Designing a nanobody against a Vibrio Arm DNA-binding domain

Target, an Arm DNA-binding domain-containing protein from Vibrio: MVESKNSKPLTNRAIETLTTKKGVMADVGENRGLRIACGKTGRKTFTYRFRSPENEGKITQIKLGVFPELSLEQARIKLREFNAMRDAGICPKAELDRIEEERRKS

Starting nanobody, numbered sequentially rather than by an antibody scheme: QVQLVESGGGLVQPGGSLRLSCAASGFTLDYYSINWYRQVPGQGLEWVTSIFVSGGTYYADSVKGRFTVSRDNPKSTVSLQMNSLKPEDTGVYYCMALDLLPDGPAHWGQGTQVTVSS

Predicted structure:
Amino acid sequence: MVESKNSKPLTNRAIETLTTKKGVMADVGENRGLRIACGKTGRKTFTYRFRSPENEGKITQIKLGVFPELSLEQARIKLREFNAMRDAGICPKAELDRIEEERRKS
Amino acid sequence: QVQLVESGGGLVQPGGSLRLSCAASGFTLDYYSINWYRQVPGQGLEWVTSIFVSGGTYYADSVKGRFTVSRDNPKSTVSLQMNSLKPEDTGVYYCMALDLLPDGPAHWGQGTQVTVSS
């Protein structure tokens, strides 16, 4: 029995049952680029995988947060914001690095 | 400490308008997206709108064209202008601040009641 993990939107139940054996699960449609994987310790980390508007369109990945402290809904909100940055030609990775630097100085 | 407080709710007739406010204290809005949610009677929590760190805005299809979200960083406030209100808009409205950095906390307000009824 095998369902394509990429054919349906992510759900909280699918994430709750995610194991290292199931590999990486990805969201679909307008949430394309949102991924979640279960590490060796059982920790489930949301990432955003995207084509950077800089650096010749290299595939880039950034961490969004850890389930369940970051909910699926909240991860999708972050994804939407980062997609808007890309549409404006701003690389989400570069922007996060800038924000992190600004917060360290303050 | 970080705190969000919603205000501006009330009773209004269909077709009317309300302006909600979400006031932040203990932090500035600089690195947070602000998100409005509503708890509609008999339903779960529903996302309504977001205003991003960059100032960009997004709306649920059900409110698009009727609601406008804005932020006033000097006053540490976000406003939600709600026009052409319908009975379906009745609910408790919450603002939520979401840190853009990974593992940053989400902060929630306590909610303000909006009732649209004749």

Every structure and binding effect here is a computed prediction, not a measurement.

1. Binder Tyr32 grazes target Arg103, Leu100 touches target Lys78, Glu81 and Phe82, and Pro102 rests on target Lys63. Would you expect Y32V+L100F+P102V to help engagement? Prediction: No, it should hinder it greatly. No reliable pose emerges to explain why, and the starting design remains the current lead.

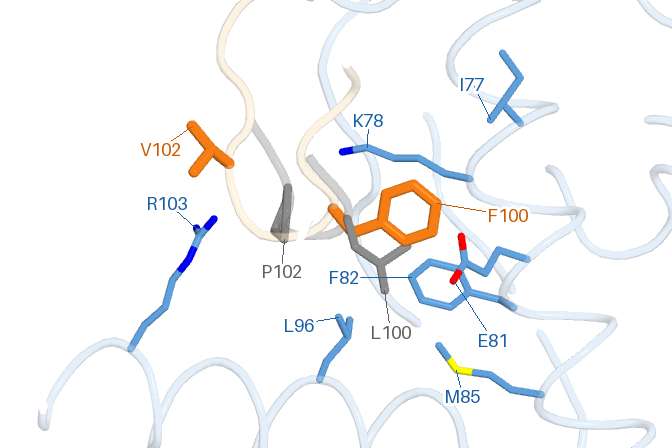
L100F and P102V near target Lys78, Glu81 and Phe82, with old side chains gray, new ones orange and target residues blue. The close-ups each come from a single predicted structure, whose polar contacts are dashed; only those that persist from model to model count as bonds in the text.

2. Binder Tyr31 lies against target Ile99 and Glu102, Phe52 against target Arg80, Glu81 and Ala84, and Leu100 against target Glu81 and Phe82. Does Y31D+F52I+L100H reduce affinity? Prediction: Yes, sharply. The pose is again uncertain, but two nonpolar contacts become polar or charged, which may be costly.

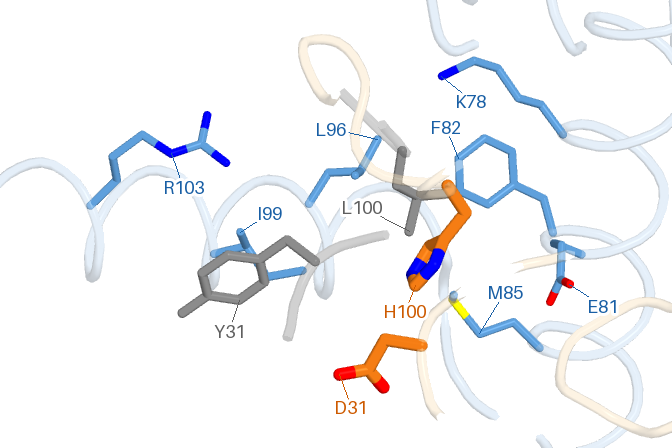
L100H and Y31D with target Phe82, Met85 and Ile99.

3. Binder Thr28 has no stable contact, and Tyr58 only brushes target Arg80 and Ala84. Is the T28P+Y58D variant going to bind worse? Prediction: No, better, and it becomes the current lead. Asp58 forms a salt bridge with target Arg80, the likeliest source of the gain, though Pro28 could act indirectly. Binder Leu100 also reaches target Met85, and Pro102 reaches target Leu64.

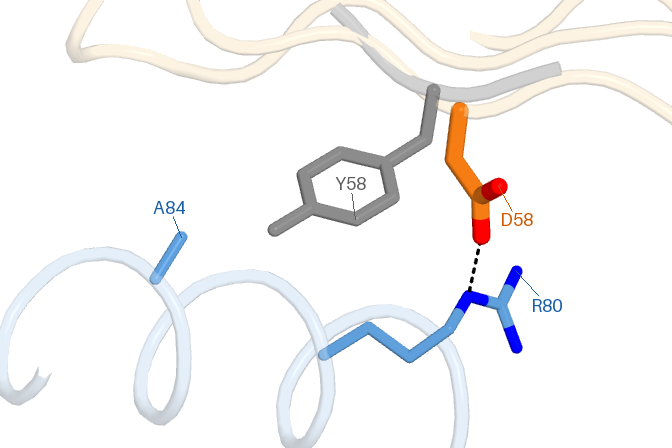
Y58D with target Arg80 and Ala84.

4. Binder Leu101 makes a backbone hydrogen bond to target Lys78 and touches Leu96, Ile99, Glu100 and Arg103; binder Pro102 meets target Lys63 and Leu64. Would L101I+P102W disrupt binding? Prediction: No, binding looks undisturbed, and the current lead stays. Binder positions 100 and 101 lose their Lys78 bonds, but Trp102 hydrogen-bonds to target Glu100 and lies on Arg103, perhaps compensating.

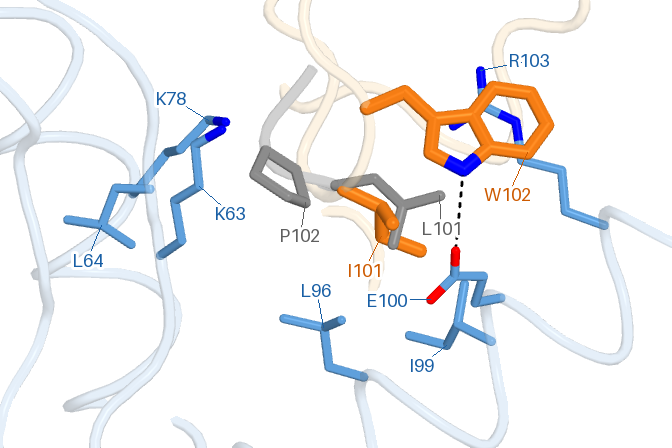
L101I and P102W with target Lys78, Glu100 and Arg103.

5. Binder Leu98 contacts target Gln74, Ile77 and Lys78, Leu100 nestles by target Phe82, Met85 and Leu96, and Pro102 meets target Lys63 and Leu64. If the binder carried L98F+L100Y+P102S, would binding get stronger? Prediction: No, it would weaken greatly. Tyr100 hydrogen-bonds to target Glu81, but the pose moves, Phe98 loses target Gln74 and Ser102 gives up the proline's contacts. The added bulk may fit poorly in this combination.

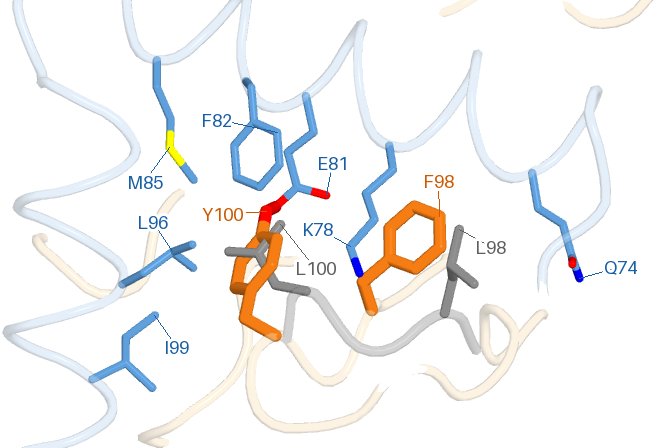
L100Y and L98F with target Gln74, Lys78 and Phe82.

6. Binder Phe52 covers target Arg80, Glu81 and Ala84, while Pro102 touches target Lys63 and Leu64. Would you expect F52Y+P102E to help? Prediction: No, it should hinder engagement badly. Tyr52 keeps the same neighbors. Glu102 pairs with target Lys63, but binder Asp103 loses that salt bridge and Leu100 its bond to target Lys78, so the new charge may merely displace an existing partner.

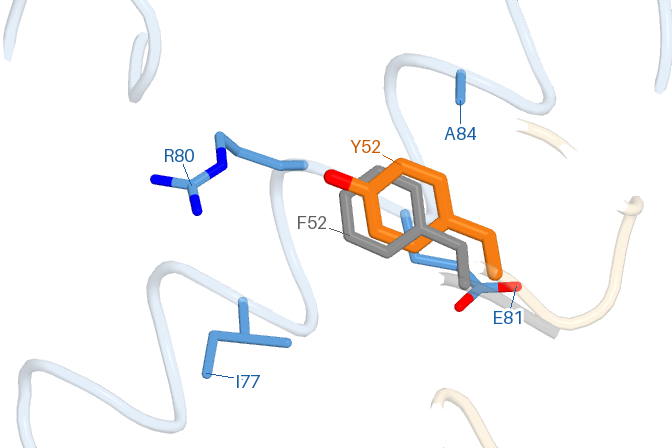
F52Y with target Arg80, Glu81 and Ala84.

7. Binder Gly104 has no lasting contact, and Ala106 skims target Gln74. Does G104R+A106P reduce affinity? Prediction: No, it stays about the same, and neither substitution is kept. Arg104 sits near the like-charged target Arg103 and Pro106 still skims Gln74; these peripheral positions seem tolerant.

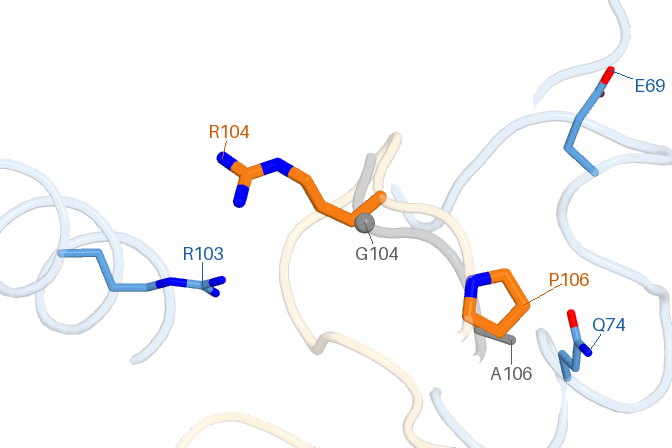
A106P and G104R with target Gln74 and Arg103.

8. Binder Phe52 covers target Arg80, Glu81 and Ala84, Ser54 grazes target Glu81, and Leu98 contacts target Gln74, Ile77 and Lys78. Is F52Y+S54G+L98Y going to bind worse? Prediction: Yes, far worse, with no dependable pose. Both tyrosine at 52 and a ring at 98 featured in earlier losses, so either could contribute.

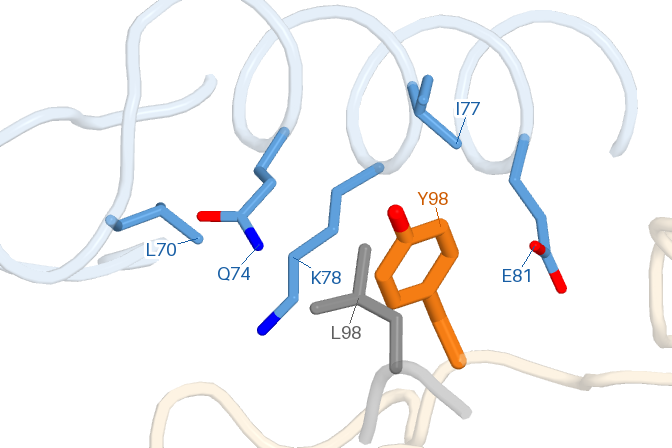
L98Y with target Gln74, Ile77 and Lys78.

9. Binder Leu98 rests on target Gln74, Ile77 and Lys78, and Pro102 on target Lys63 and Leu64. Would L98A+P102R disrupt binding? Prediction: Yes, binding suffers. Ala98 loses the leucine's contacts, while Arg102 pairs with target Glu100 but approaches the positive Arg103. The salt bridge from binder Asp58 also goes. With larger and smaller replacements both in losing variants, leucine may be the size that suits position 98.

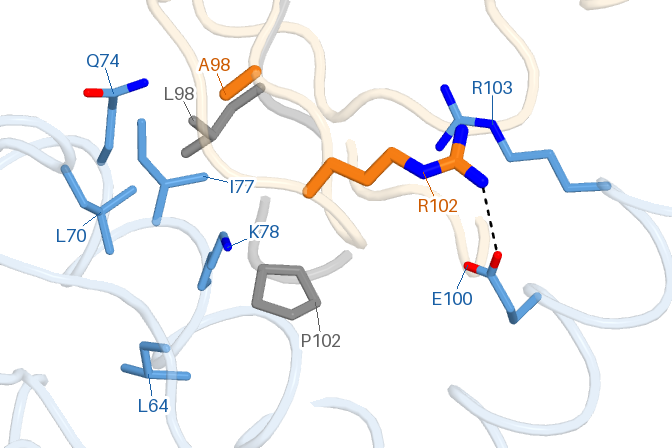
P102R and L98A with target Ile77, Glu100 and Arg103.

10. Binder Ser54 grazes target Glu81, and neither Gly56 nor Gly104 holds a contact. With S54L+G56T+G104Y, would binding get stronger? Prediction: Yes, and this becomes the current lead. Leu54 settles against target Met85, while Thr56 and Tyr104 only brush target Ala84 and Arg103, respectively. The new hydrophobic contact is a plausible cause, though it is not tested alone.

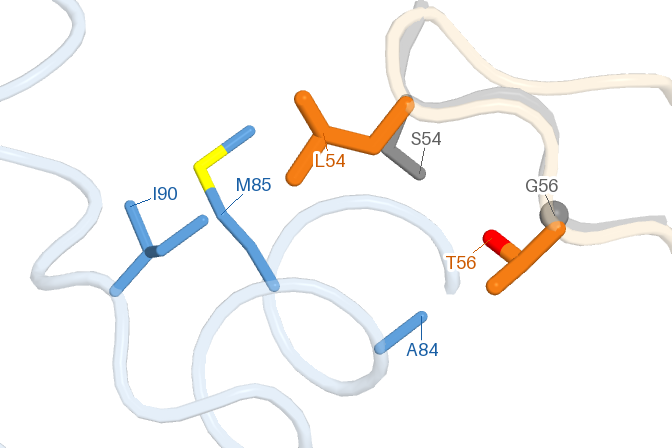
S54L and G56T with target Ala84, Met85 and Ile90.

11. Binder Phe52 now lies on target Arg80 and Glu81, and Met96 on target Gln74. Would you expect F52S+M96R to help? Prediction: No, it should hinder engagement severely. Arg96 still touches Gln74, but Ser52 loses Arg80, and binder Tyr37, Leu98 and Leu100 shed contacts. Serine probably cannot replace the ring's broad surface, though the new charge may also matter.

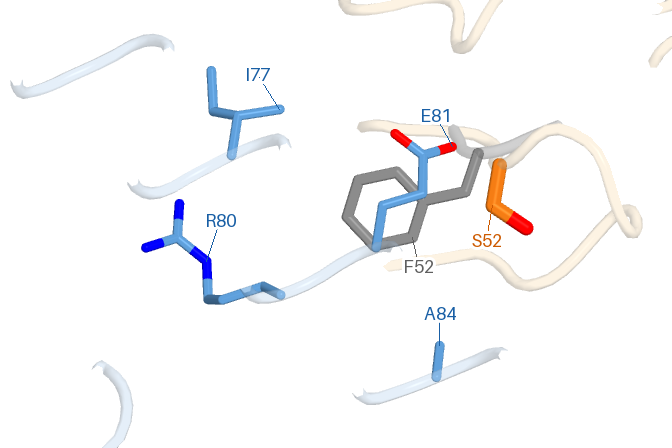
F52S with target Arg80 and Glu81.

12. Binder Leu54 touches target Met85, and Asp58 pairs with target Arg80. Does L54M+D58G reduce affinity? Prediction: Yes, greatly. Neither new residue holds a contact. Both interactions gained in steps 3 and 10 vanish, which suggests that at least one matters.

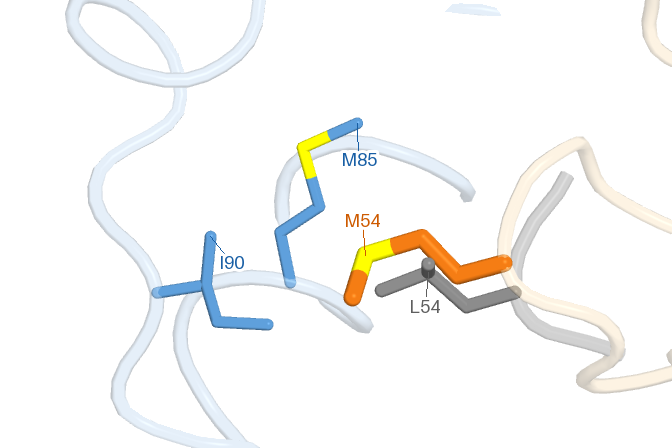
L54M with target Met85 and Ile90.

13. Binder Tyr31 touches target Ile99 and hydrogen-bonds to Glu102; binder Leu101 lies among target Leu96, Ile99, Glu100 and Arg103. Is Y31L+L101F going to bind worse? Prediction: No, about equally, so the current lead stands. Leu31 loses the hydrogen bond but contacts target Ile99, Glu102 and Arg103. Phe101 keeps its neighbors and the backbone bond to target Lys78. Preserved nonpolar contact apparently suffices.

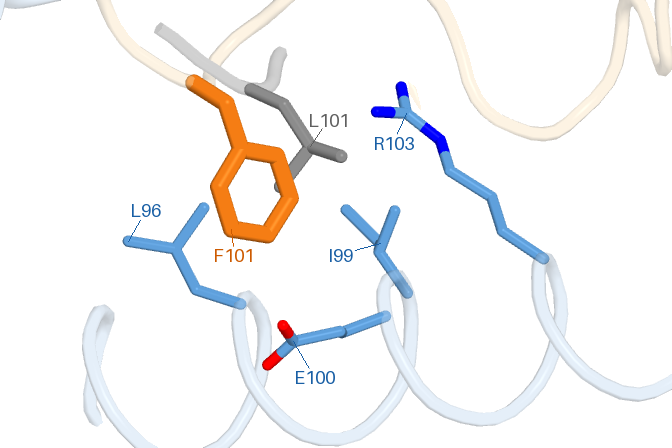
L101F with target Leu96, Ile99, Glu100 and Arg103.

14. Binder Asn35 touches target Ile77, Phe52 covers target Arg80 and Glu81, and Asp58 pairs with Arg80. Would N35D+F52N+D58E disrupt binding? Prediction: Yes, severely. Asn52 loses Arg80, and Asp35 puts a charge against nonpolar Ile77; either could be costly. Glu58 retains the salt bridge but nears the like-charged target Glu30.

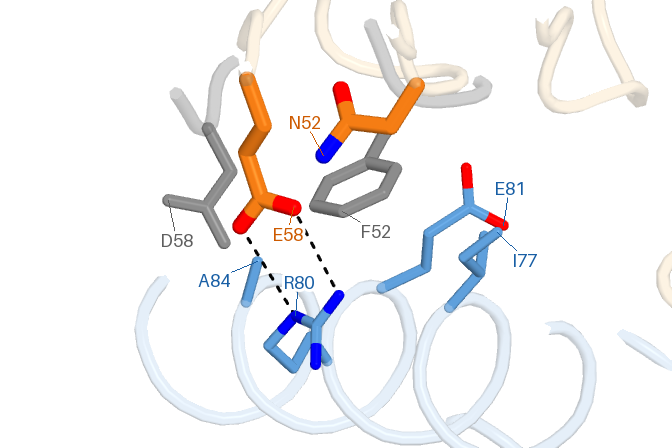
F52N and D58E with target Arg80 and Glu81.

15. Binder Asp58 and Asp103 form salt bridges with target Arg80 and Lys63, respectively. With D58E+D103N, would binding get stronger? Prediction: No, it would stay about the same, and the current lead is retained. Glu58 keeps its bridge and Asn103 hydrogen-bonds to Lys63. Glutamate at 58 is therefore unlikely to explain step 14 by itself.

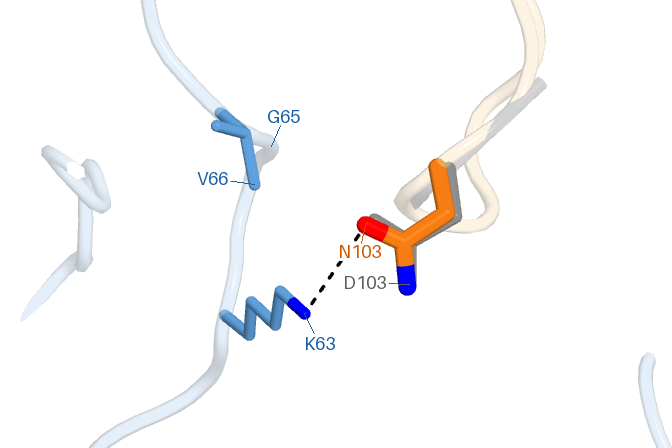
D103N with target Lys63.

16. Binder Tyr31 engages target Ile99 and Glu102, Ser33 skims target Ile77 and Glu81, and Asp103 pairs with target Lys63. Would you expect Y31F+S33N+D103V to help? Prediction: No, it should hinder engagement greatly. Asn33 hydrogen-bonds to Glu81, but Phe31 loses Ile99 and its hydrogen bond, and Val103 makes no stable contact. Since Leu31 was tolerated without that bond, leaving Lys63 without its polar partner is a likelier cause.

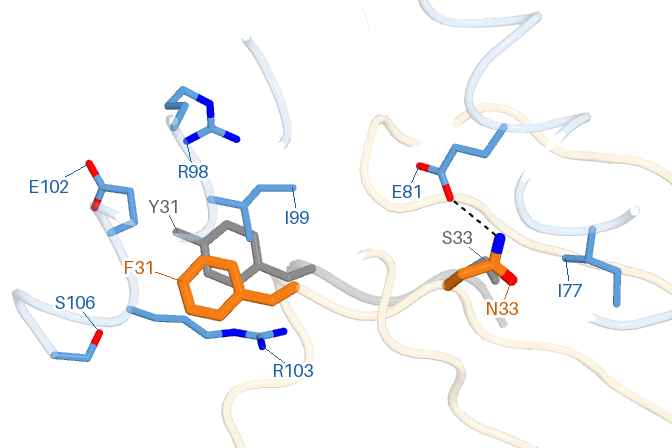
Y31F and S33N with target Glu81, Ile99 and Glu102.

17. Binder Tyr31 engages target Ile99 and Glu102, Phe52 covers target Arg80 and Glu81, and Tyr104 brushes target Arg103. Does Y31R+F52Y+Y104I reduce affinity? Prediction: Yes, it does. Tyr52 and Ile104 keep similar contacts, whereas Arg31 loses the tyrosine's and sits near the positive Arg103. Repulsion may contribute, although Tyr52 again appears in a losing variant.

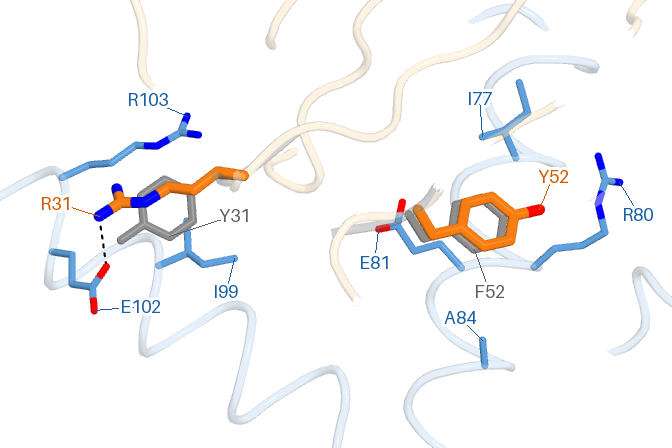
Y31R and F52Y with target Arg80, Glu81 and Arg103.

18. Binder Leu54 touches target Met85, and Leu100 lies among target Glu81, Phe82, Met85 and Leu96. Is L54I+L100Y going to bind worse? Prediction: No, about equally, and it is not carried forward. Ile54 keeps Met85. Tyr100 also reaches target Glu95 and Ile99 and hydrogen-bonds to the Pro92 backbone, without evident benefit. A ring can apparently fit here, so Tyr100 alone is unlikely to explain step 5.

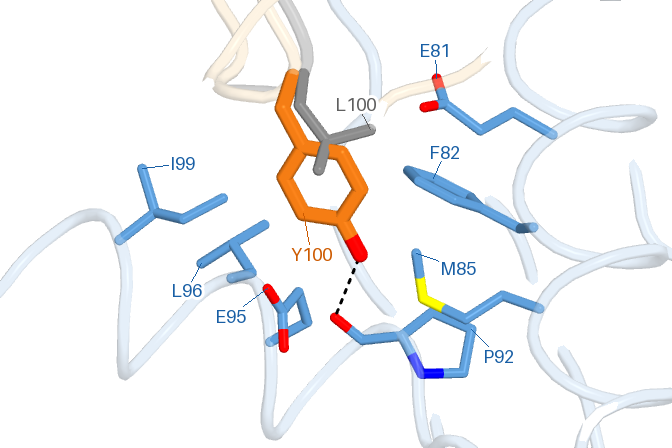
L100Y with target Phe82, Met85, Pro92 and Leu96.

19. Binder Asp30 holds no contact, and Tyr32 grazes target Arg103. Would D30R+Y32N disrupt binding? Prediction: No, it enhances binding, giving a new current lead. Arg30 merely brushes target Ser106 and Asn32 has no stable partner, though binder Tyr104 now rests on target Arg103. These contacts do little to explain the gain.

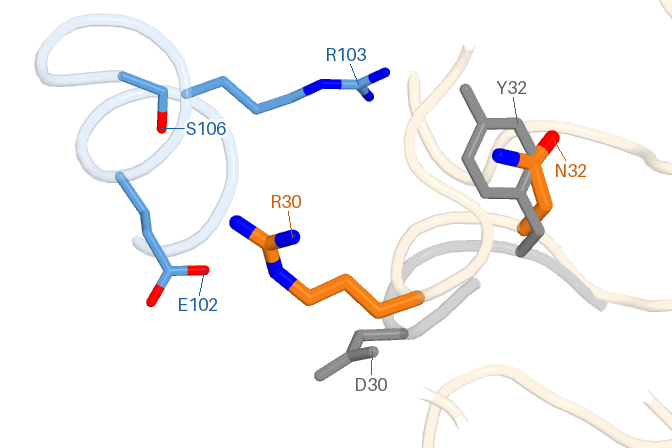
Y32N and D30R with target Glu102, Arg103 and Ser106.

The best design overall carries T28P+D30R+Y32N+S54L+G56T+Y58D+G104Y and is predicted to bind far better than the start, in a confidently modelled pose.

Its sequence: QVQLVESGGGLVQPGGSLRLSCAASGFPLRYNSINWYRQVPGQGLEWVTSIFVLGTTDYADSVKGRFTVSRDNPKSTVSLQMNSLKPEDTGVYYCMALDLLPDYPAHWGQGTQVTVSS

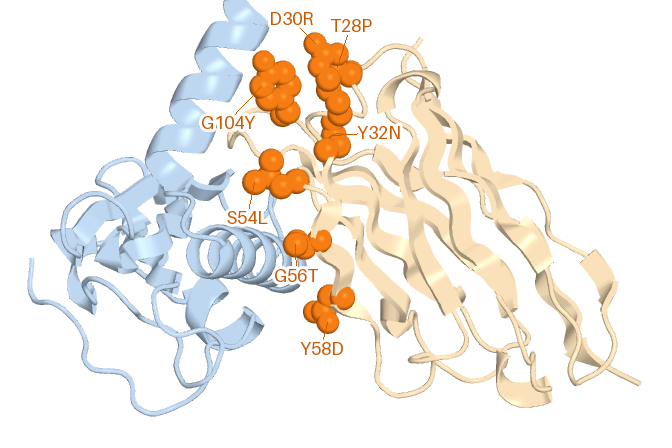
The final complex, with the target pale blue, the binder pale orange and side chains that differ from the start as orange spheres.

The predictions favor a binder that covers the target's helical face with nonpolar side chains and meets its basic residues with polar ones. In CDR3, they favor Leu98 against target Gln74, Ile77 and Lys78, leucine or tyrosine at 100 by target Phe82 and Met85, and leucine or phenylalanine at 101 by target Leu96 and Ile99. The backbone of binder residues 99 to 101 bonds to target Lys78, and binder Asp99 pairs with target Arg103. Binder position 103 suits aspartate or asparagine facing target Lys63.

In CDR2, they favor Phe52 over target Arg80 and Glu81, leucine or isoleucine at 54 against target Met85, and an acid at 58 for Arg80. In CDR1, tyrosine or leucine at 31 covers target Ile99.

They disfavor replacing binder Phe52 or Leu98, putting a charge at 31, and removing the polar side chains at 58 or 103. Because the substitutions always come in groups, these preferences are inferred from recurring patterns.